Mutational review of a minibinder against a Wzt C-terminal domain

A binder that lies across β-strands has to cover nonpolar side chains while replacing the water it strips from nearby backbone and polar groups. The site on this Wzt C-terminal domain-containing protein, from a Rubrobacteraceae bacterium, posed that problem with a mixture of isoleucines, aromatic rings, hydroxyls and charges of both signs. All structures and binding effects described here were computed, and none was measured.

Target sequence: MAGNEGMRSFYAGDTIRIALEFESEAEVGRGIAIFYHENDPYWSLTFIGDAEPIAGEARYRMQLSAYITDNLPAGEYQFSYMRGERYGSQHDGLELAFDRVPDIRVVVTGEGSGVATKPTVAPRVLGWDWE

Starting minibinder, 82 residues: MDEFDKVLKKLVNIEDDEELRDFLKEVFKDAEDYEDYKEMAFDFMLEAHKRGYSLEDIQELNDAMNRGNVIMAKVFKELAEQ

This is the structural model for those sequences.
Amino acid sequence: MAGNEGMRSFYAGDTIRIALEFESEAEVGRGIAIFYHENDPYWSLTFIGDAEPIAGEARYRMQLSAYITDNLPAGEYQFSYMRGERYGSQHDGLELAFDRVPDIRVVVTGEGSGVATKPTVAPRVLGWDWE
Amino acid sequence: MDEFDKVLKKLVNIEDDEELRDFLKEVFKDAEDYEDYKEMAFDFMLEAHKRGYSLEDIQELNDAMNRGNVIMAKVFKELAEQ
């Protein structure tokens, strides 16, 4: 399934759950996934979950969960960044940044949502090239 | 009450931006730049999860940190311009 299947709408008070399966040579105990607002790089929707090893080596399942508060600005949040953390150690929490994240988007609707004043839209690079 | 729990409770209850800025500068004083601050903020949210805070509590913390991102981006921009 491709295209819009990776996008779903939610309201304040909803809990969102996303199941991921991934491989990692380093042990992963938990993870944090960040969905940034389409117009505001300072606003995010944050998912957290615990990794469970799958039978067989170097494979994990994680159920990422987030709760939508009244303060979250309406709009589209794009899955942008995910980091795993090694289980059981603060110093082993050095990031295990994921190389790629799936193209998943969450739409937070304006109905019932509180609105925080958000900053201006950041400049965007429209292209570049080596020469 | 644990120092972590005190910091979390204060972060989610500060409504004044100037007070939030001063508090974030103190709590995250070891951050060298904005990117470092963001990594430390992610660690703080992961620690809340580890300690058994609910999803709702963590998202309230995230809302406070979103406000803080604007503030701390400005703080580090000003420091870089000195």

The binder engaged through helices 3 and 4. Helix 3 covered the target's Ile32 and Ile34 and reached the charged residues around them, while helix 4 hydrogen-bonded to the target's backbone between Tyr42 and Thr46. Each design was made from, and compared with, the incumbent, meaning the best design up to that point.

The first design, Glu56Arg + Asn62Tyr in helix 4, was strongly disfavored by the calculation. The binder's Glu56 had rested against target Tyr67, and its Asn62 had hydrogen-bonded to target Ser44 and Thr46, including the Ser44 backbone. No reliable complex was predicted. A tyrosine ring may not have fitted that polar niche, although the effects of the two mutations could not be separated.

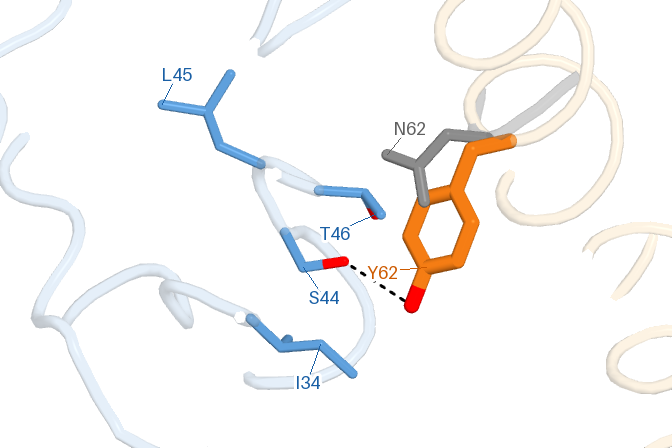
Asn62Tyr beside target Ile34, Ser44, Leu45 and Thr46, with the old side chain in gray, the new one in orange and the target's residues in blue. In every panel, a dashed line is a polar contact in that particular model; only those that persist from model to model count as bonds in the text.

Asn62Arg alone also made predicted binding far weaker, and left the binder's placement uncertain. Arginine offers hydrogen-bond donors, but it is much longer than asparagine and its side chain has no acceptor. It probably could not reproduce the compact amide's bonds to target Ser44 and Thr46.

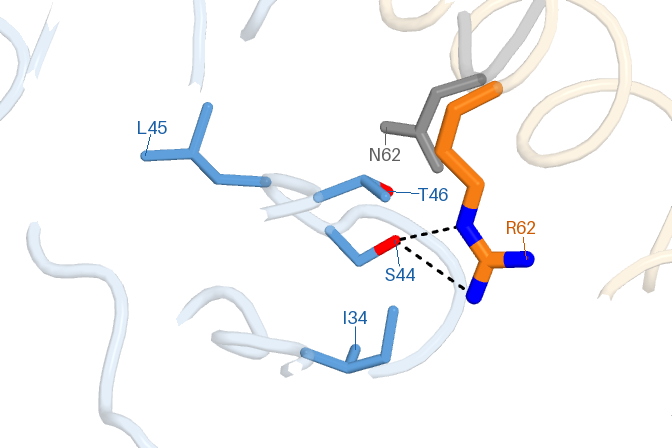
Asn62Arg with target Ile34, Ser44, Leu45 and Thr46.

With Ala73Tyr, farther along helix 4, predicted affinity decreased. The tyrosine lay against the target's loop residue Tyr42, as alanine had. Elsewhere, binder Gln59 gained contact with target Ala66, but binder Glu39 lost its hydrogen bond to target Tyr81, and binder His49 its packing against target Asp50. The larger ring may have shifted the binder at the expense of helix 3.

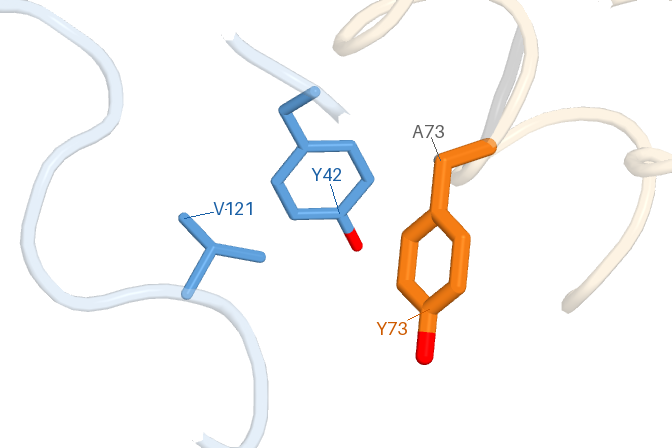
Ala73Tyr near target Tyr42 and Val121, with the old binder laid onto the new pose.

Leu46Ala, in helix 3, was predicted to destabilize the complex severely. The leucine had touched target Ile32 and Glu85, and without it no dependable binding geometry emerged. A methyl group was probably too short to help cover the hydrophobic surface at Ile32.

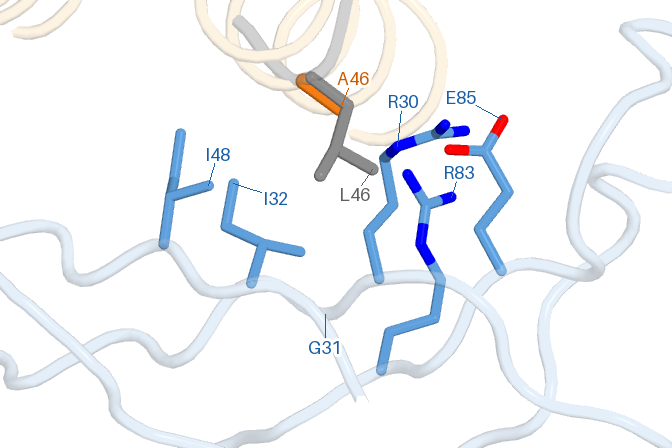
Leu46Ala overlaid on the incumbent's pose, among target residues including Arg30, Ile32, Ile48 and Glu85.

Gln59Met, in helix 4, was far inferior by the score. The glutamine had hydrogen-bonded to the backbone of target Thr46 while lying against target Tyr67. Methionine has similar reach but no amide, which suggested that the hydrogen bond mattered, though the model was too uncertain to show new contacts.

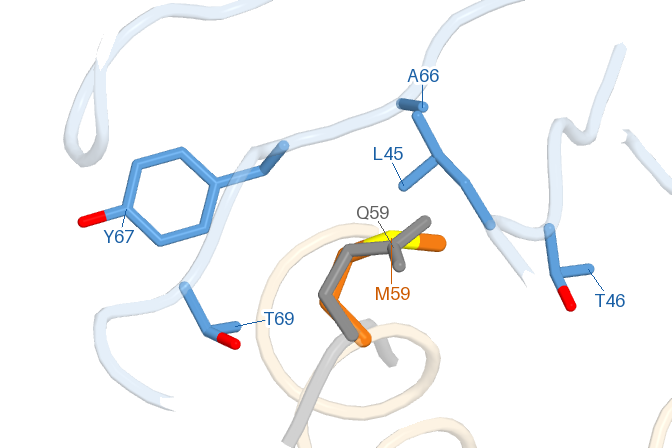
Gln59Met with target Leu45, Thr46, Ala66, Tyr67 and Thr69.

Gln59Ile likewise decreased predicted affinity sharply, with no trustworthy pose. Isoleucine is shorter and β-branched, and its side chain could offer no hydrogen bond to the backbone of target Thr46. Either its shape or its lack of polarity could have been responsible.

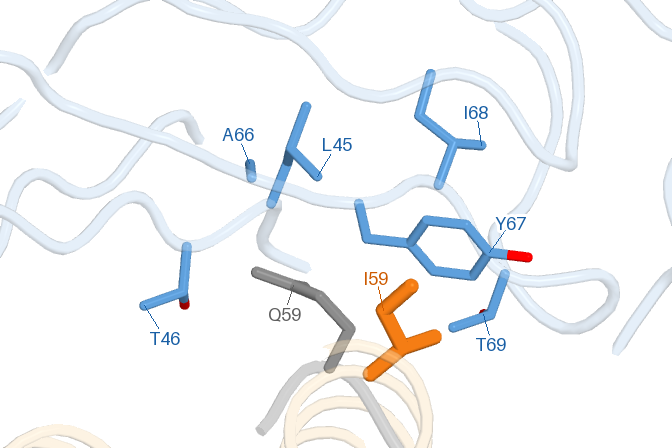
Gln59Ile overlaid on the incumbent's pose, near target Thr46, Tyr67 and their neighbors.

For Glu56Leu, predicted binding was much weaker. The glutamate had leaned on target Tyr67, and the leucine variant could not be placed with confidence. Leucine would ordinarily suit an aromatic neighbor, so that contact did not explain the loss.

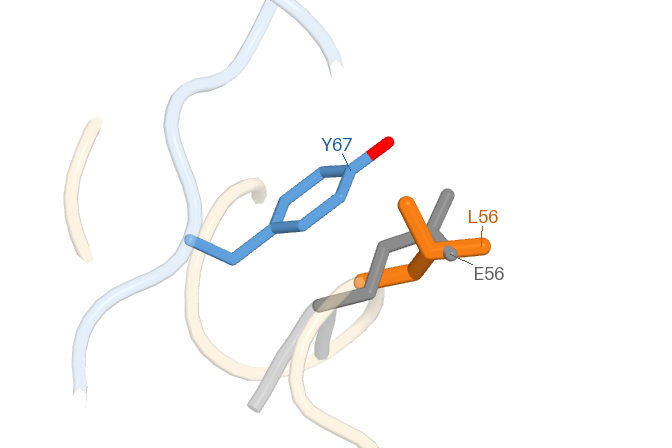
Glu56Leu overlaid on the incumbent's pose beside target Tyr67.

Phe42Trp + Asp43Trp, in helix 3, left predicted affinity about unchanged. At binder position 42, tryptophan kept phenylalanine's contacts with target Ile34 and Tyr81 but lost Ile32. At position 43, a salt bridge to target Arg83 gave way to a glancing contact with target Leu94, which binder Leu46 now also reached. Binder Glu39 lost both its bond to target Tyr81 and its unfavorable proximity to target Glu95, and binder His49 lost its packing against target Asp50. Gains and losses apparently balanced, and the starting design remained the incumbent.

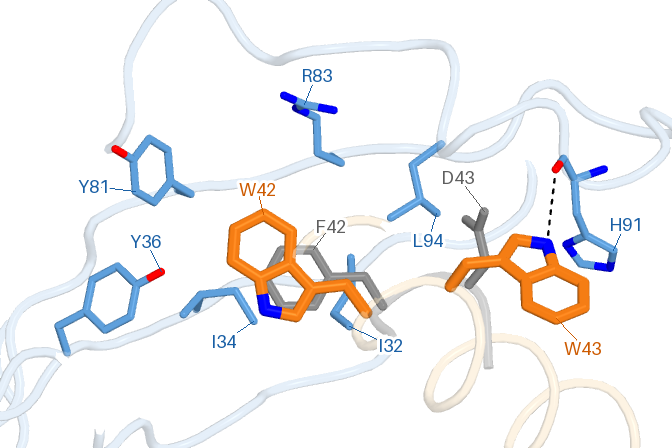
Phe42Trp + Asp43Trp among target residues including Ile32, Ile34, Tyr81, Arg83 and Leu94.

The calculation strongly disfavored Ile58Met + Asn62Ser, in helix 4, and gave no credible arrangement of the chains. Binder Ile58 had met target Ile48. Serine at position 62 remained polar but may have been too short to bridge target Ser44 and Thr46, although the more flexible methionine could also have contributed.

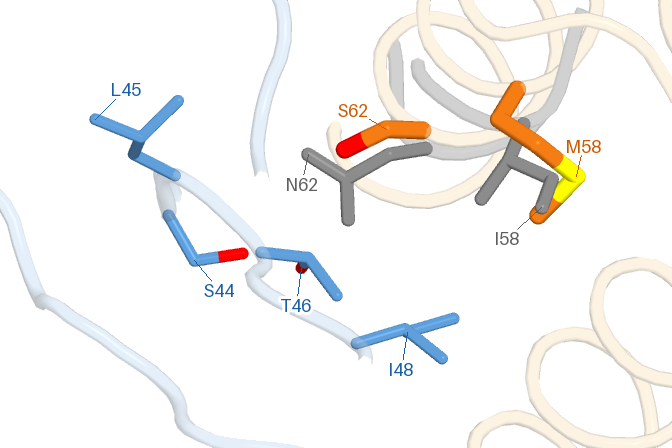
Ile58Met + Asn62Ser overlaid on the incumbent's pose, with target Ser44, Leu45, Thr46 and Ile48.

Gln59Leu was predicted to destabilize the complex greatly, and its contacts could not be assigned. Leucine suits a helix well, so β-branching could not be the general problem at this position. Methionine, isoleucine and leucine all lacked the amide that had bonded to the backbone of target Thr46, making its loss the simplest shared explanation.

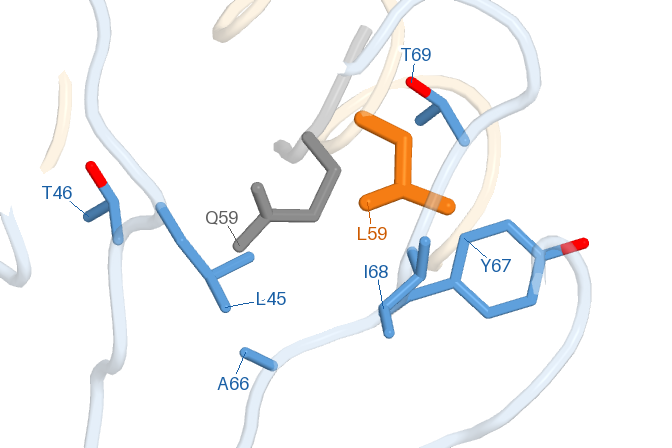
Gln59Leu overlaid on the incumbent's pose, near target Thr46, Tyr67 and adjacent residues.

Asp43Pro + Ala73Gln proved far inferior by the score, and the binding mode was unresolved. The pair removed the aspartate that had paired with target Arg83 and enlarged the side chain facing target Tyr42. Proline, which lacks a backbone NH, may also have distorted helix 3, but neither mutation was tested alone.

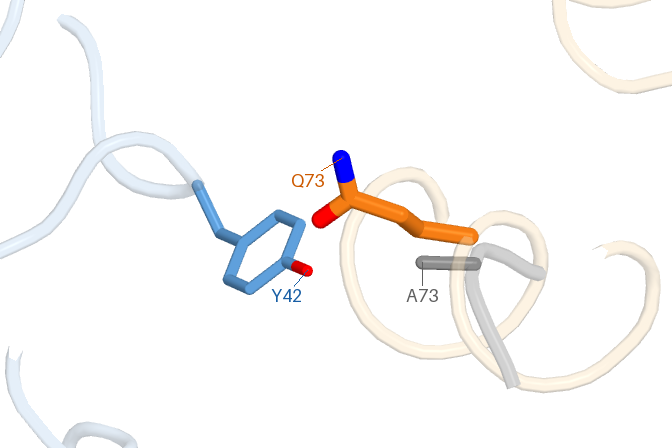
Ala73Gln overlaid on the incumbent's pose beside target Tyr42.

Asn66Gln, in helix 4, made predicted binding weaker. The asparagine had touched target Trp43 and bonded to the backbone and side chain of target Ser44. Glutamine, one methylene longer, bonded to the backbone of target Tyr42 instead. Binder Gln59 gained a bond to the target's Ser44 backbone, and binder Leu46 gained interactions with target Arg30 and Ile48. However, binder Tyr34 parted from target Tyr42, and hydrogen bonds to target Tyr81 and Asp50 disappeared. The extra length seemed to have shifted the fit across the interface.

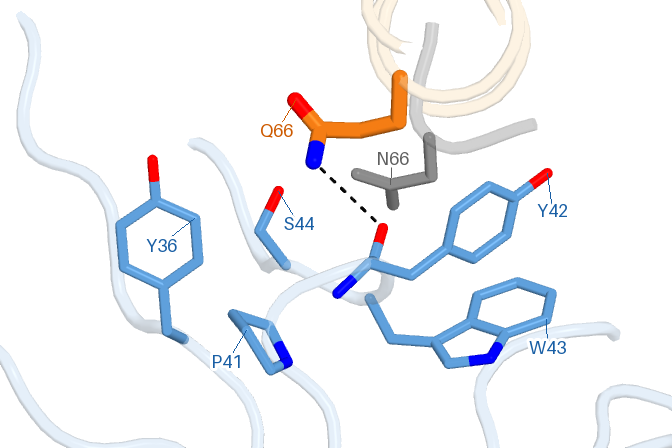
Asn66Gln with target Tyr36, Pro41, Tyr42, Trp43 and Ser44.

Val70Lys, in helix 4, increased predicted affinity and became the incumbent. Lysine kept valine's contact with target Tyr42, and binder Arg67 newly settled against target Trp43. Lysine's methylenes can lie along an aromatic ring while its charge stays in water, so fuller coverage of these adjacent rings was a plausible source of the gain.

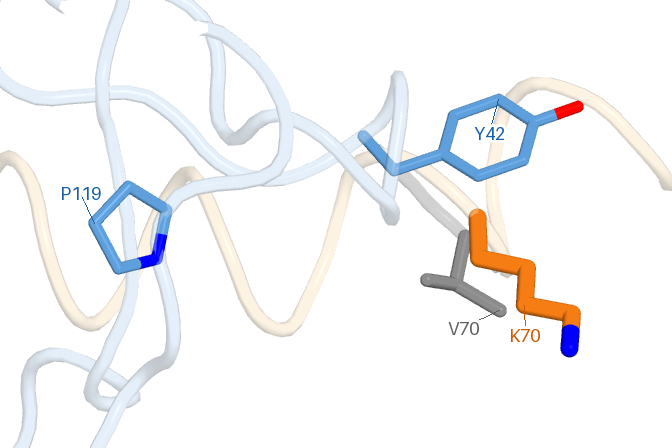
Val70Lys with target Tyr42 and Pro119.

Added to the Lys70 incumbent, Asp43Glu + Glu56Tyr was heavily disfavored by the calculation. Binder Asp43 had paired with target Arg83 while sitting near the like charge of target Glu95, and binder Glu56 had contacted target Tyr67. A longer acid might have upset that charge balance, or tyrosine might have fitted poorly beside Tyr67. Without a reliable structure or the single mutants, the cause remained open.

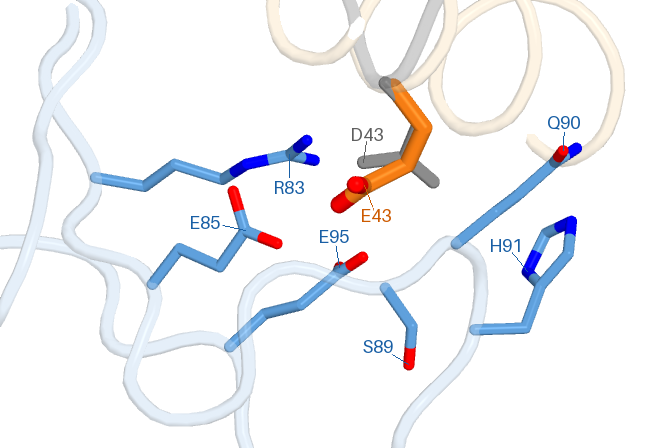
Asp43Glu overlaid on the incumbent's pose, among target residues including Arg83, Glu85, His91 and Glu95.

Predicted affinity decreased steeply with Asp63Lys + Lys70Met, both in helix 4, and no convincing complex was obtained. Binder Asp63 had hydrogen-bonded to the target's loop residues Thr69 and Asn71, and lysine replaced that short acceptor with a long, positive donor. This was a plausible cause, but the design also gave up the lysine beside target Tyr42.

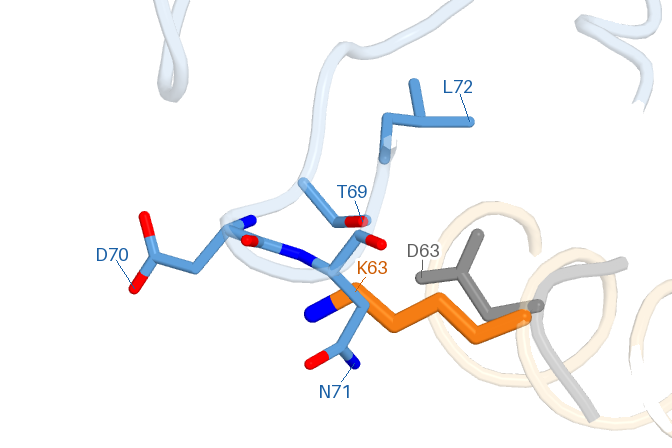
Asp63Lys overlaid on the incumbent's pose, with target Thr69, Asp70, Asn71 and Leu72.

Glu39Gln + Glu56Lys was predicted to stabilize the complex, and both mutations were carried forward with Lys70. In helix 3, Gln39 kept the hydrogen bond to target Tyr81 while shedding both the salt bridge to target Arg83 and the like-charge approach to target Glu95. In helix 4, Lys56 lay against target Tyr67 as glutamate had. Relief of repulsion may have outweighed the lost salt bridge, but the gain could be credited only to the pair.

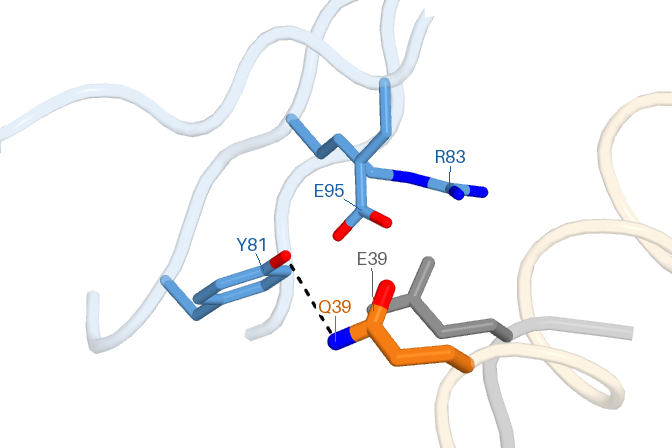
Glu39Gln with target Tyr81, Arg83 and Glu95.

Leu55Tyr, early in helix 4, was level with this new incumbent by the score and was not retained. Both side chains contacted target Ser65. The position apparently had room for a ring, but the added hydroxyl found no hydrogen-bond partner on the target.

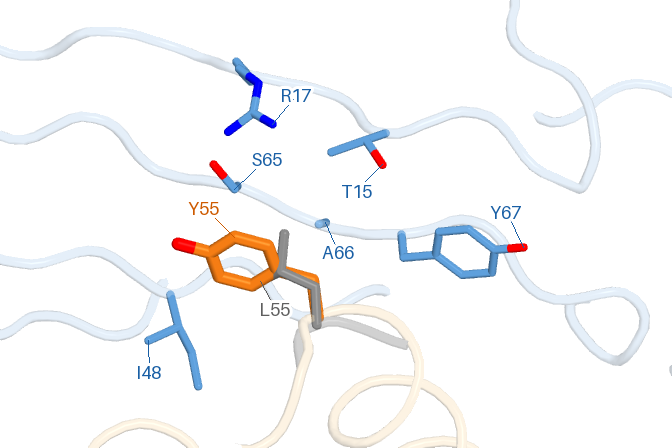
Leu55Tyr among target residues including Thr15, Ile48, Ser65 and Tyr67.

With His49Gln, in helix 3, predicted binding became far weaker. Histidine had fitted against target Ile48 and Asp50 and hydrogen-bonded to the latter. Glutamine can also donate a hydrogen bond, so the ring's shape and rigidity may have mattered, though the variant's position was too uncertain to confirm this.

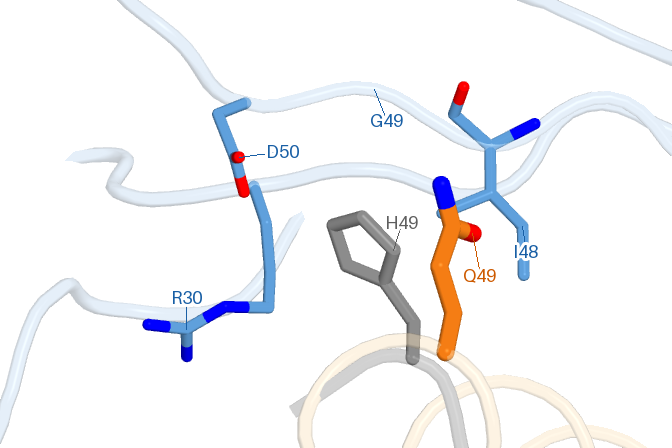
His49Gln overlaid on the incumbent's pose, with target Arg30, Ile48, Gly49 and Asp50.

Ala73Met was inferior by the score. Methionine touched target Tyr42 just as alanine had, so the contacts offered no explanation. Taken with Ala73Tyr, the result suggested a preference for a small side chain here.

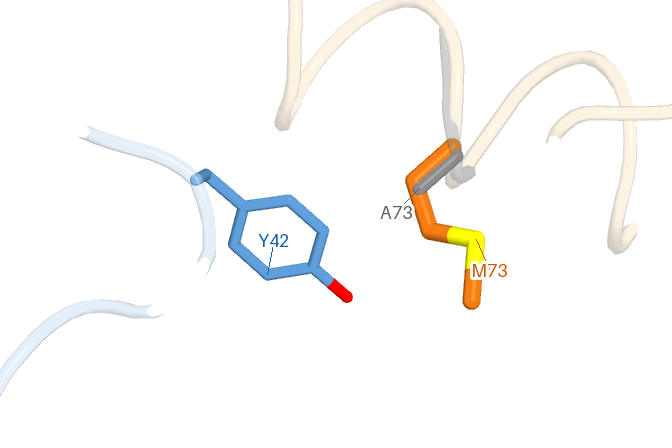
Ala73Met beside target Tyr42.

The best design overall was Glu39Gln + Glu56Lys + Val70Lys. Its predicted binding was far stronger than that of the starting design, and its interface was modelled with confidence.

Final sequence: MDEFDKVLKKLVNIEDDEELRDFLKEVFKDAEDYEDYKQMAFDFMLEAHKRGYSLKDIQELNDAMNRGNKIMAKVFKELAEQ

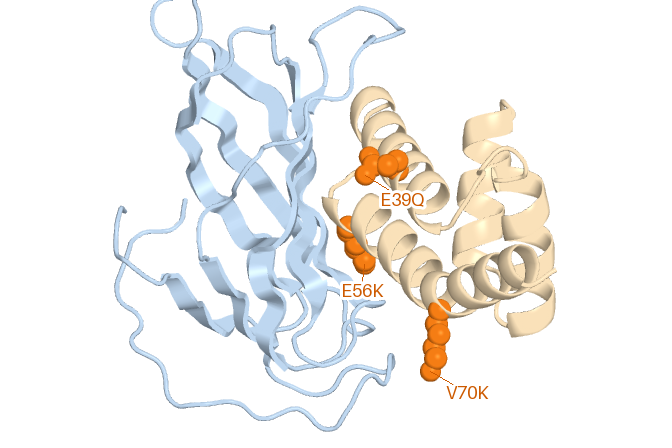
The final complex, with the target in pale blue, the binder in pale orange and the side chains from Glu39Gln + Glu56Lys + Val70Lys as orange spheres.

On helix 4, the predictions favored amides of particular lengths facing the target's Ser44 to Thr46 strand: Gln59, Asn62 and Asn66. Nonpolar residues at binder position 59, arginine at 62 and even one extra methylene at 66 were disfavored. The best design also kept Asp63 against the target's Thr69 and Asn71, although its role was never isolated. Beside target Tyr42, the calculation preferred lysine to valine at binder position 70, and alanine to bulkier residues at 73.

On helix 3, the predictions favored Leu46 over the target's Ile32 and His49 against its Ile48 and Asp50, with an aromatic residue retained at binder position 42. A neutral amide at 39 was favored together with lysine at 56, whereas leucine at 56 was heavily penalized. Extra bulk was tolerated without benefit at 55, and at 42 and 43 together. By these predictions, a binder should keep its hydrophobic cover and its histidine on helix 3, and avoid trading the amides of helix 4 for larger or more nonpolar side chains.